Designing a minibinder against an HTH hxlR-type domain-containing protein

The target was a bacterial HTH hxlR-type domain-containing protein.

Target sequence: MRRQSFASMDCPIARTLDIVGEWWTLLILRDLAQGINRFDTLQQHLGIARNILTVRLQTLLDHGLIERQCYQQRPERFEYRLTEKGADMNAVLKALRQWGERWTQAPDPTSTTSLSHGQTSEDTTLPTHPLS

Starting binder sequence: NEDEEIEEGLKEYFKVMKPIIYEMAIEKGVDSELIKKGMRKIDELLEKRDYKMSKFRKVADELGLDVFEVQRRVDEYLMNN

Computed backbone of the complex, before any changes:
Amino acid sequence: MRRQSFASMDCPIARTLDIVGEWWTLLILRDLAQGINRFDTLQQHLGIARNILTVRLQTLLDHGLIERQCYQQRPERFEYRLTEKGADMNAVLKALRQWGERWTQAPDPTSTTSLSHGQTSEDTTLPTHPLS
Amino acid sequence: NEDEEIEEGLKEYFKVMKPIIYEMAIEKGVDSELIKKGMRKIDELLEKRDYKMSKFRKVADELGLDVFEVQRRVDEYLMNN
Repeated sequence: MRRQSFASMDCPIARTLDIVGEWWTLLILRDLAQGINRFDTLQQHLGIARNILTVRLQTLLDHGLIERQCYQQRPERFEYRLTEKGADMNAVLKALRQWGERWTQAPDPTSTTSLSHGQTSEDTTLPTHPLS
Repeated sequence: NEDEEIEEGLKEYFKVMKPIIYEMAIEKGVDSELIKKGMRKIDELLEKRDYKMSKFRKVADELGLDVFEVQRRVDEYLMNN
């Protein structure tokens, strides 16, 4: 039985996913943290459809993770910046990067990975997720 | 002007979201009167240009749909079309 929304689940991770769990959202936050902060450069860097990017940015604005600032008056042009709330997601992005570097494989024909299906179910390094 | 481009992008997104919500409600076997009520709410949002994801998600949630699956289908459509 699938849930209609994570917001009704009493779990902070699920509530976070209601904000950042959609496709592209964490990658948008990554790019903003790296200074890629204008609509056209975000769109080109991510390869995301413009209308999807628009909705994702509006959602992040609505939840207070980013703010929009005018950087040019004639014509008016805007860029996006992380708020303090949005910048706190950088720790999450770091953890995701570290996990990905350890457990996922870049396409490199010389790369060698453990034959225990690449990620053994009995590996003592398997993370234990807290319930909150 | 950039504000007009933002509104056009929001409009394009939510105009795709409407038929996807409808299709998913049909697939799930949602009661036809509940579907009609949900579609009227969505039409009101579109008419008012009230392009807030939370409001469209609320309609999907009232229809018992998985709101992330709705958005995944919208994203997939927009990336491929």

All structures and effects on binding described here were computed, and none was tested by experiment.

1. The first change, V67→T in helix 4 of the binder, made no appreciable difference to predicted binding. Neither valine nor the similarly sized but more polar threonine kept a steady contact with the target, so the new hydroxyl apparently had no partner across the interface. The starting design remained the current lead.

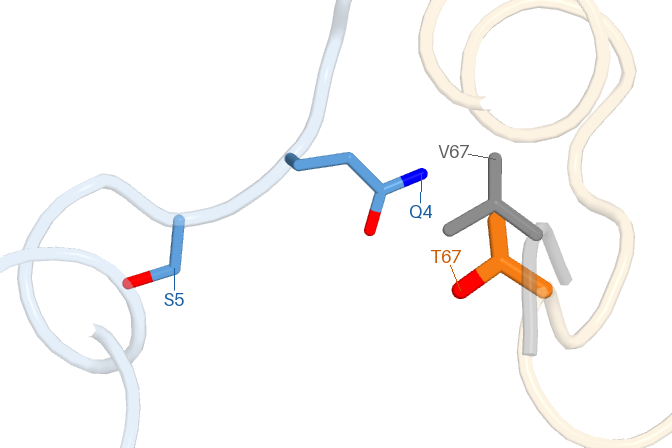
V67→T near target Q4 and S5, with the old side chain in gray, the new one in orange and target residues in blue. These views use one predicted model apiece and draw its polar contacts as dashes; some don't hold up in repeat predictions, and the text doesn't count them.

2. R57→H, in helix 3, brought a large predicted loss and was dropped. The arginine had formed a salt bridge with target E22 and a hydrogen bond to the backbone of target D18. Histidine, shorter and mostly uncharged at neutral pH, held neither. Binder F68 also lost its packing on E22, binder Q71 lost its hydrogen bond there, and the like charge of binder D75 now lay close by. This acidic patch probably needed a long, positive partner.

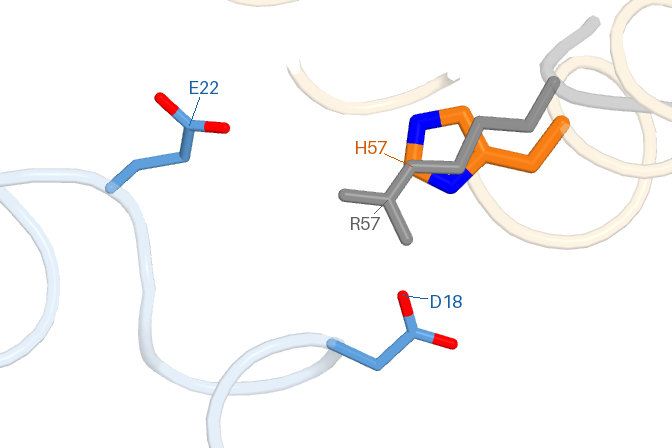
R57→H beside target D18 and E22.

3. R57→K/M79→Q gave a predicted gain and became the current lead. Lysine preserved the salt bridge to target E22, though not the backbone bond to target D18. Near the end of helix 4, methionine had rested against target I48, A49 and I52; glutamine stayed against I48 and hydrogen-bonded to the target backbone at G47 and A49. Elsewhere, binder F14 lost touch with target V55. An amide pairing with exposed backbone was a plausible benefit, but neither change was tested alone.

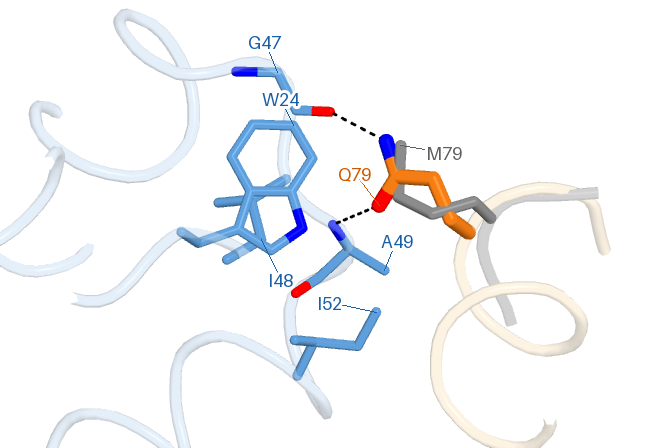
M79→Q among target W24, G47, I48, A49 and I52.

4. With G9→L in helix 1 came a predicted gain, and the leucine was carried forward. Glycine had only grazed target N51 and T54, whereas leucine lay against both and reached target R50. Binder F68 also picked up contact with target F6, while binder E2 lost its hydrogen bond to the backbone of target F78. A side chain here probably filled unused space, and replacing a flexible glycine may also have steadied the helix.

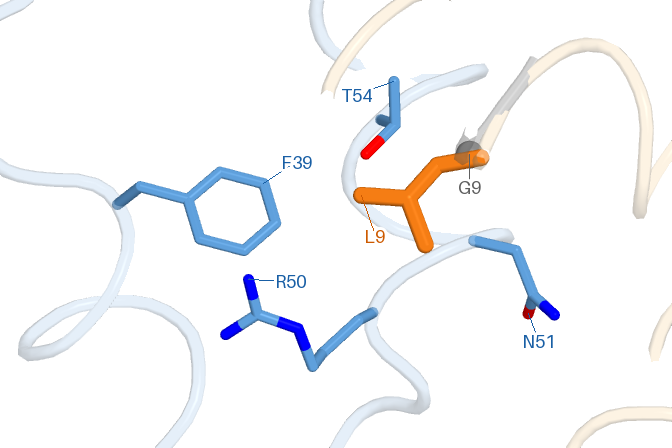
G9→L with target F39, R50, N51 and T54.

5. The helix 1 pair I6→V/L9→Q produced a predicted loss and was set aside. Isoleucine had brushed target T54, Q58, R68 and Y80, and the smaller valine reached only T54 and Q58. Glutamine retained the leucine's contacts with target R50, N51 and T54 and added a hydrogen bond to the N51 backbone. The contacts did not clearly explain the loss. Both changes reduced nonpolar surface, and either could have been responsible.

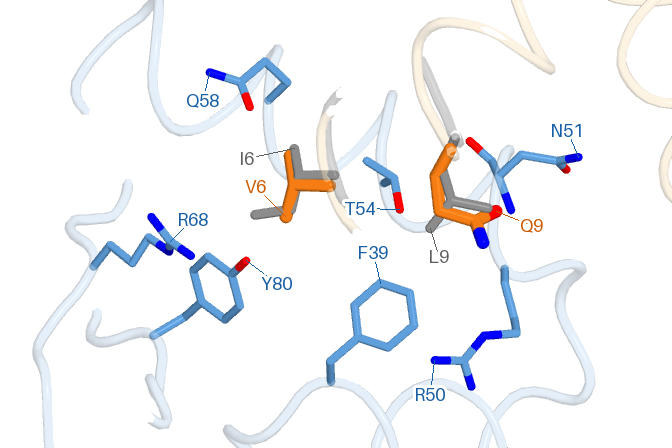
I6→V/L9→Q facing target R50, N51, T54, Q58, R68 and Y80.

6. I6→Y led to a predicted loss, so isoleucine stayed. In place of the isoleucine's light contacts, tyrosine pressed against target T54 and Q58 and hydrogen-bonded to Q58. Binder E2 regained its bond to the backbone of target F78 but lost its salt bridge to target R68, and binder D3 came near the like charge of target E76. The bulky ring may have won local contact at the expense of charge pairing at the start of helix 1.

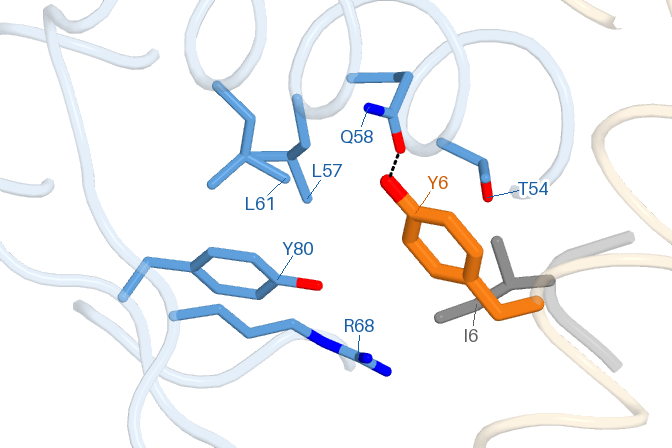
I6→Y among target T54, L57, Q58, L61, R68 and Y80.

7. For Q71→T, in helix 4, the outcome was a predicted gain. In the current lead, glutamine leaned on target E22 without the hydrogen bond it had made in the starting design. Threonine both touched and hydrogen-bonded to E22, and binder F68 gained contact with target G21. A short side chain with few conformations may have presented its donor to the carboxylate more reliably. This design became the current lead.

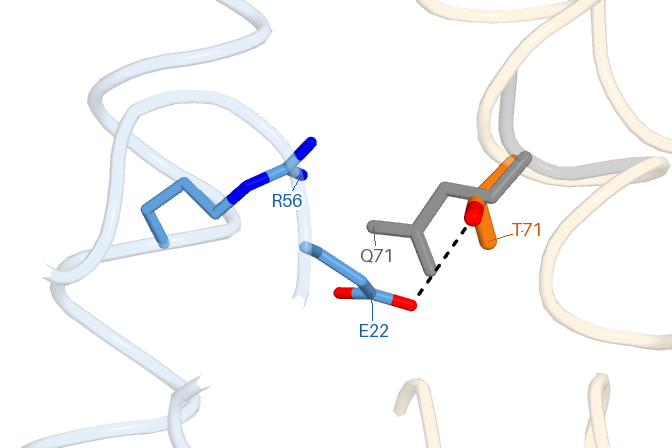
Q71→T with target E22 and R56.

8. K52→R, in the loop before helix 3, left predicted binding about level and was not kept. Lysine had formed a salt bridge with target D62, which arginine only skimmed, while a new bridge appeared between binder E5 and target R50. One pairing may have offset the other, or the bridge to D62 may have contributed little.

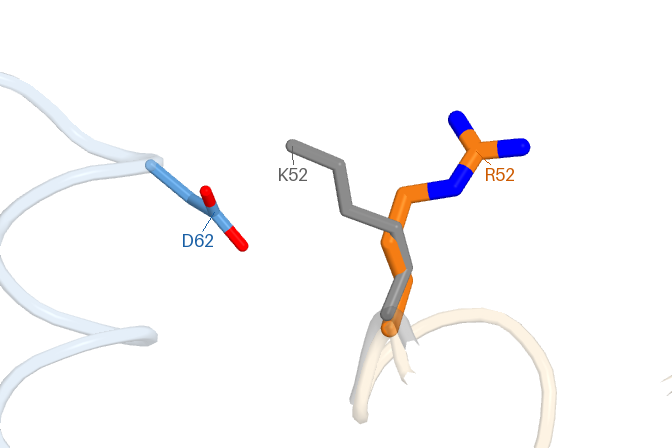
K52→R next to target D62.

9. Neither a predicted gain nor a loss followed from I6→M, and the current lead stood. The flexible methionine settled more firmly on target T54 but gave up the isoleucine's glancing contacts with target R68 and Y80. As with tyrosine, closer contact with T54 from this position was not enough to improve the design.

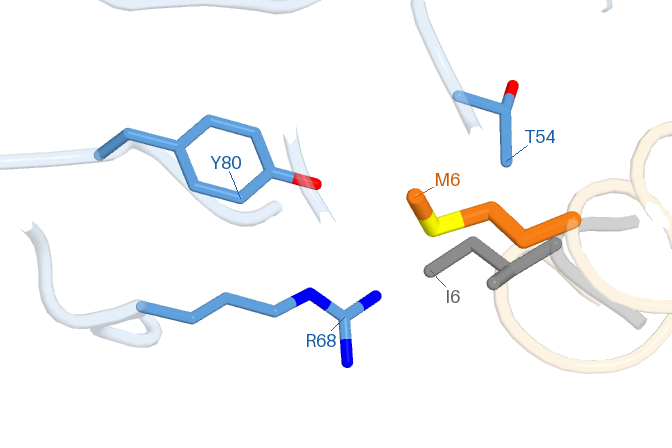
I6→M near target T54, R68 and Y80.

10. T71→Q/Q79→M, which restored the starting residues at both positions, resulted in a predicted loss and was discarded. Binder position 71 still touched target E22 but no longer hydrogen-bonded to it. Methionine lay against target I48, A49 and I52, without the glutamine's contact with target W24 or its bonds to the target backbone at G47 and A49. The result suggested that these polar contacts on helix 4 were useful. Given trial 7, however, removing the threonine might alone have accounted for it.

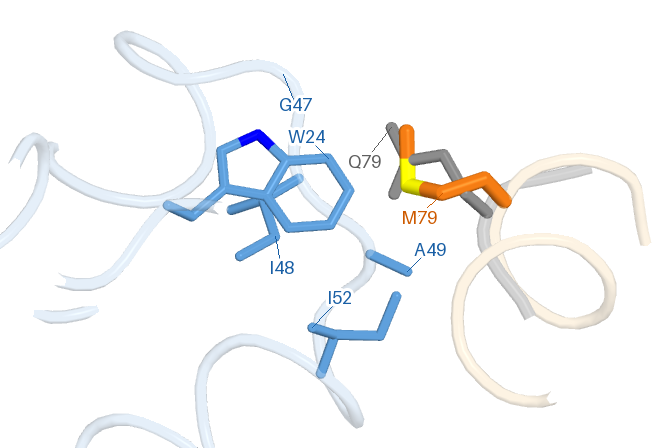
Q79→M with target W24, G47, I48, A49 and I52.

11. M53→E, in helix 3, was neutral in the predictions and was not adopted. Methionine had made only faint contact with target V55 and T59. Glutamate rested on V55 and hydrogen-bonded to T59, but it also put a negative charge near target E22. Binder E5 formed a salt bridge with target R50 as well. Repulsion may have cancelled whatever the added contacts offered.

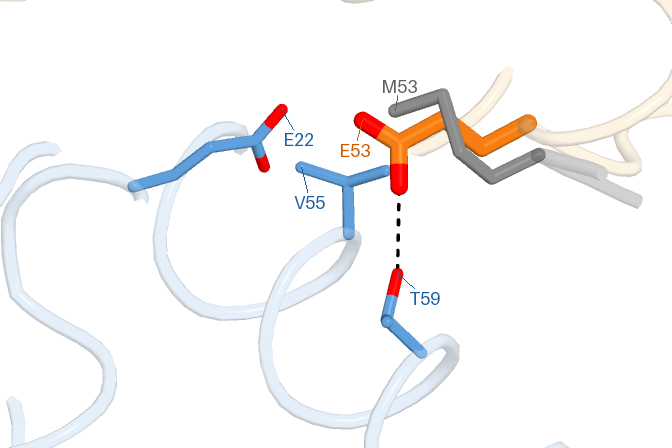
M53→E alongside target E22, V55 and T59.

12. After D66→E, in the loop before helix 4, predicted binding was essentially unchanged. Aspartate had no lasting contact with the target, and the extra methylene of glutamate only brought it to the edge of target Q4. The position appeared peripheral, and aspartate was retained.

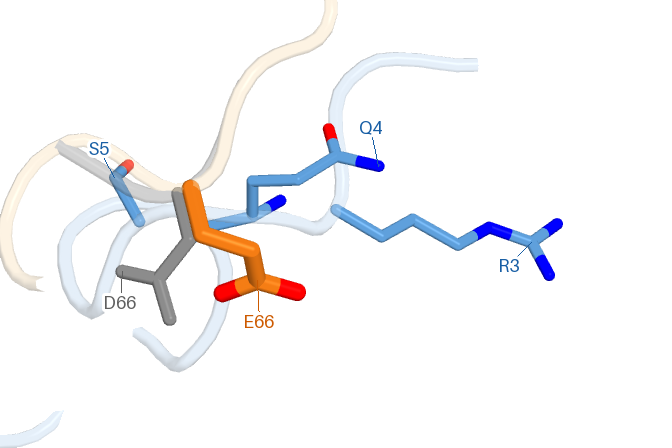
D66→E near target R3, Q4 and S5.

13. F68→A, in helix 4, came out about even with the current lead in predicted binding and was not carried forward. The phenyl ring had covered target F6, L17, G21 and E22, whereas alanine made no steady contact. Binder Q79 gained packing against target W23, but the contacts did not readily explain why so large a deletion was tolerated. A residue that looked central in the model was apparently dispensable.

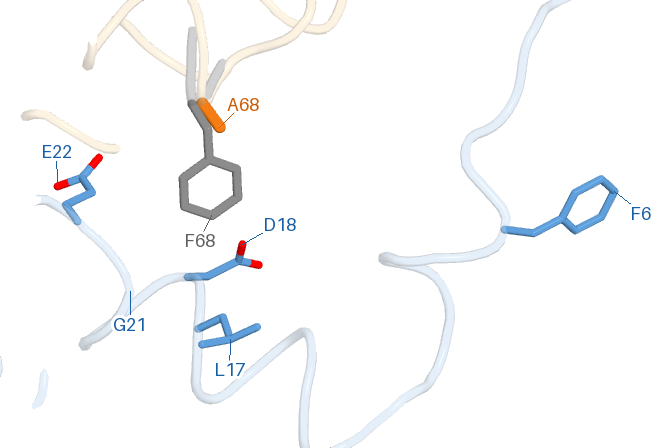
F68→A opposite target F6, L17, D18, G21 and E22.

14. D66→Q yielded no clear predicted gain or loss, leaving the current lead in place. Where aspartate had made no stable contact, glutamine lightly brushed target M1 and R2, and the bridge between binder E5 and target R50 appeared again. Together with trial 12, this suggested that neither the exact length nor the negative charge of this loop residue mattered much.

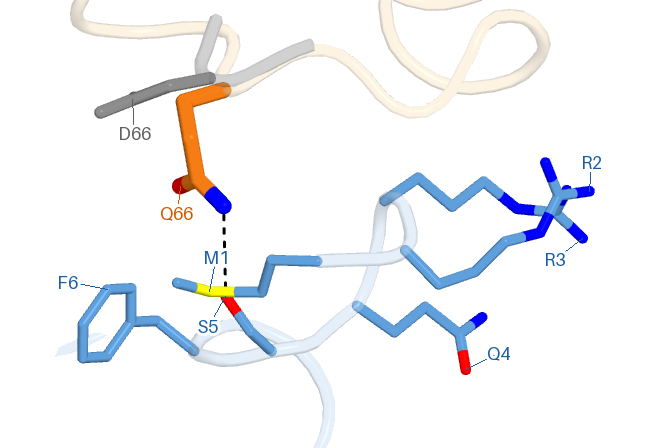
D66→Q beside target residues M1 through F6.

15. With L9→D/R73→K, predicted binding stayed about the same, and neither change was kept. Aspartate touched target R50, N51 and T54 as leucine had, adding a salt bridge to R50 and a hydrogen bond to T54. Binder position 73, in helix 4, had no steady contact before or after. Binder I6 also settled on target T54, and binder E76 on target W23. Polar pairing may have stood in for the leucine's nonpolar surface, so position 9 did not seem to require a hydrophobic residue.

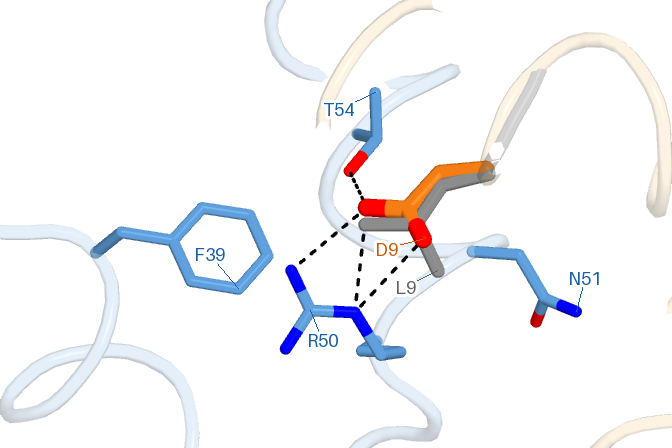
L9→D facing target F39, R50, N51 and T54.

16. The charge reversal R73→E had no evident effect on predicted binding, and arginine stayed. Neither side chain engaged the target in any lasting way. Like the lysine of the previous trial, the glutamate fitted the view that this position lay outside the interface.

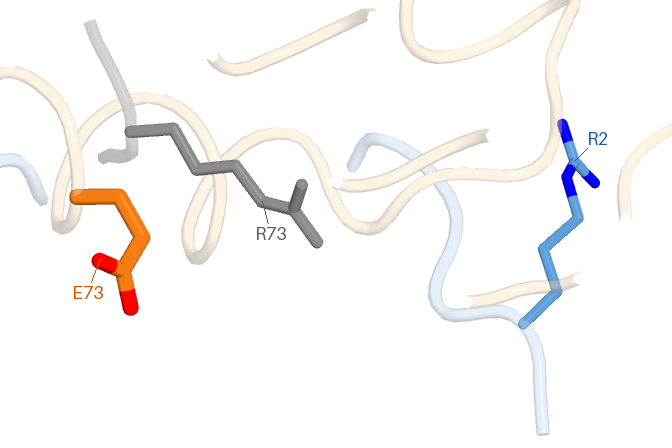
R73→E shown with target R2.

17. F68→L was neutral for predicted binding, so the current lead kept its phenylalanine. Leucine maintained contact with target E22 but not with target F6, L17 or G21, and binder D61 gained a salt bridge to target R2. With both leucine and alanine tolerated, the aromatic ring probably added little net benefit.

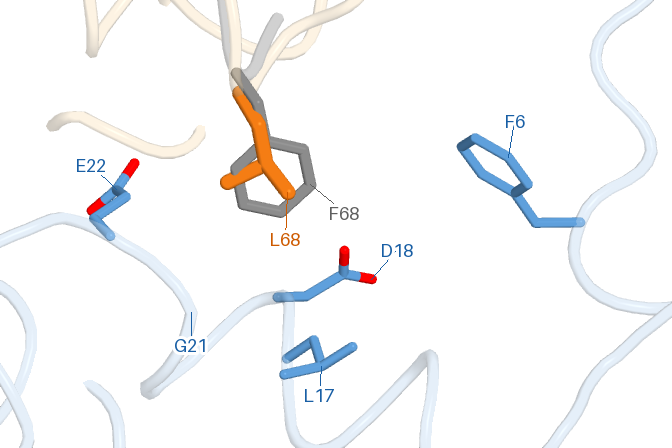
F68→L among target F6, L17, D18, G21 and E22.

18. Y13→F/F14→R, in helix 1, gave a predicted loss and was rejected. Phenylalanine at position 13 lay on target I52 and V55 just as tyrosine had. Arginine at position 14 hardly reached V55, where the old ring had packed, and binder K52 lost its salt bridge to target D62. Placing a charge at a nonpolar contact was a likely cause, although the paired changes left a role for the missing tyrosine hydroxyl open.

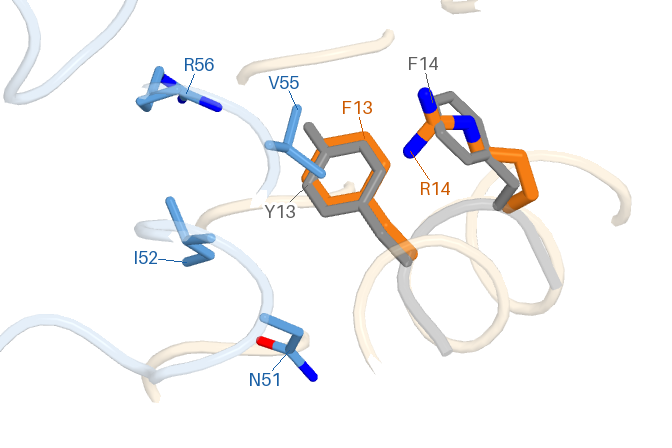
Y13→F/F14→R with target N51, I52, V55 and R56.

The best design overall was the one from trial 7. It carried G9→L/R57→K/Q71→T/M79→Q and showed a large predicted gain over the start, with a confidently modeled interface.

Final binder sequence: NEDEEIEELLKEYFKVMKPIIYEMAIEKGVDSELIKKGMRKIDELLEKRDYKMSKFKKVADELGLDVFEVTRRVDEYLQNN

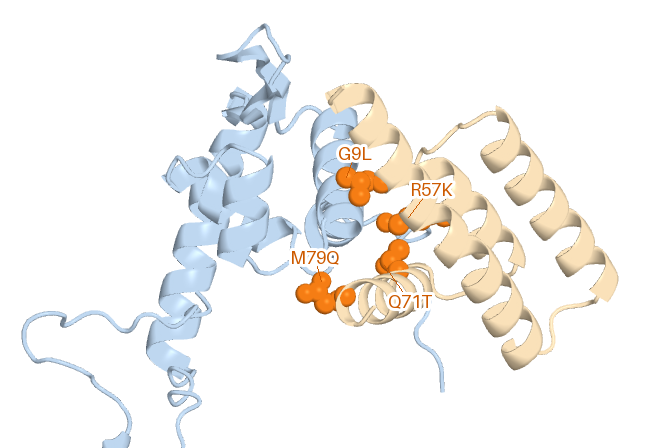
The whole final complex, with the target in pale blue, the binder in pale orange and the side chains that differ from the start as orange spheres.

Around target E22, the predictions favored a long, positive side chain at binder position 57, either lysine or arginine, and a compact hydrogen-bond donor, threonine, at 71. Farther along helix 4, glutamine at 79 suited the target backbone at G47 and A49, though its own contribution was never isolated. Binder D75 paired with target R56 and binder L78 lay on target N51 and I52, but neither was varied.

On helix 1, the predictions favored a side chain at position 9 that reached target R50, N51 and T54. Leucine improved on glycine, and aspartate matched leucine within a paired change. Binder L10, Y13 and F14 supplied nonpolar surface around target V55, while the acidic binder residues E2 and D3, also never varied, paired with target R68.

The predictions argued against histidine at binder position 57, a bulky tyrosine at 6, a return to glutamine at 71, and the pairs I6→V/L9→Q and Y13→F/F14→R. Binder positions 52, 53, 66, 67, 68 and 73 tolerated the changes tried without benefit. Added contacts alone did not ensure a predicted gain, particularly when they came with an acidic binder residue close to an acidic residue of the target.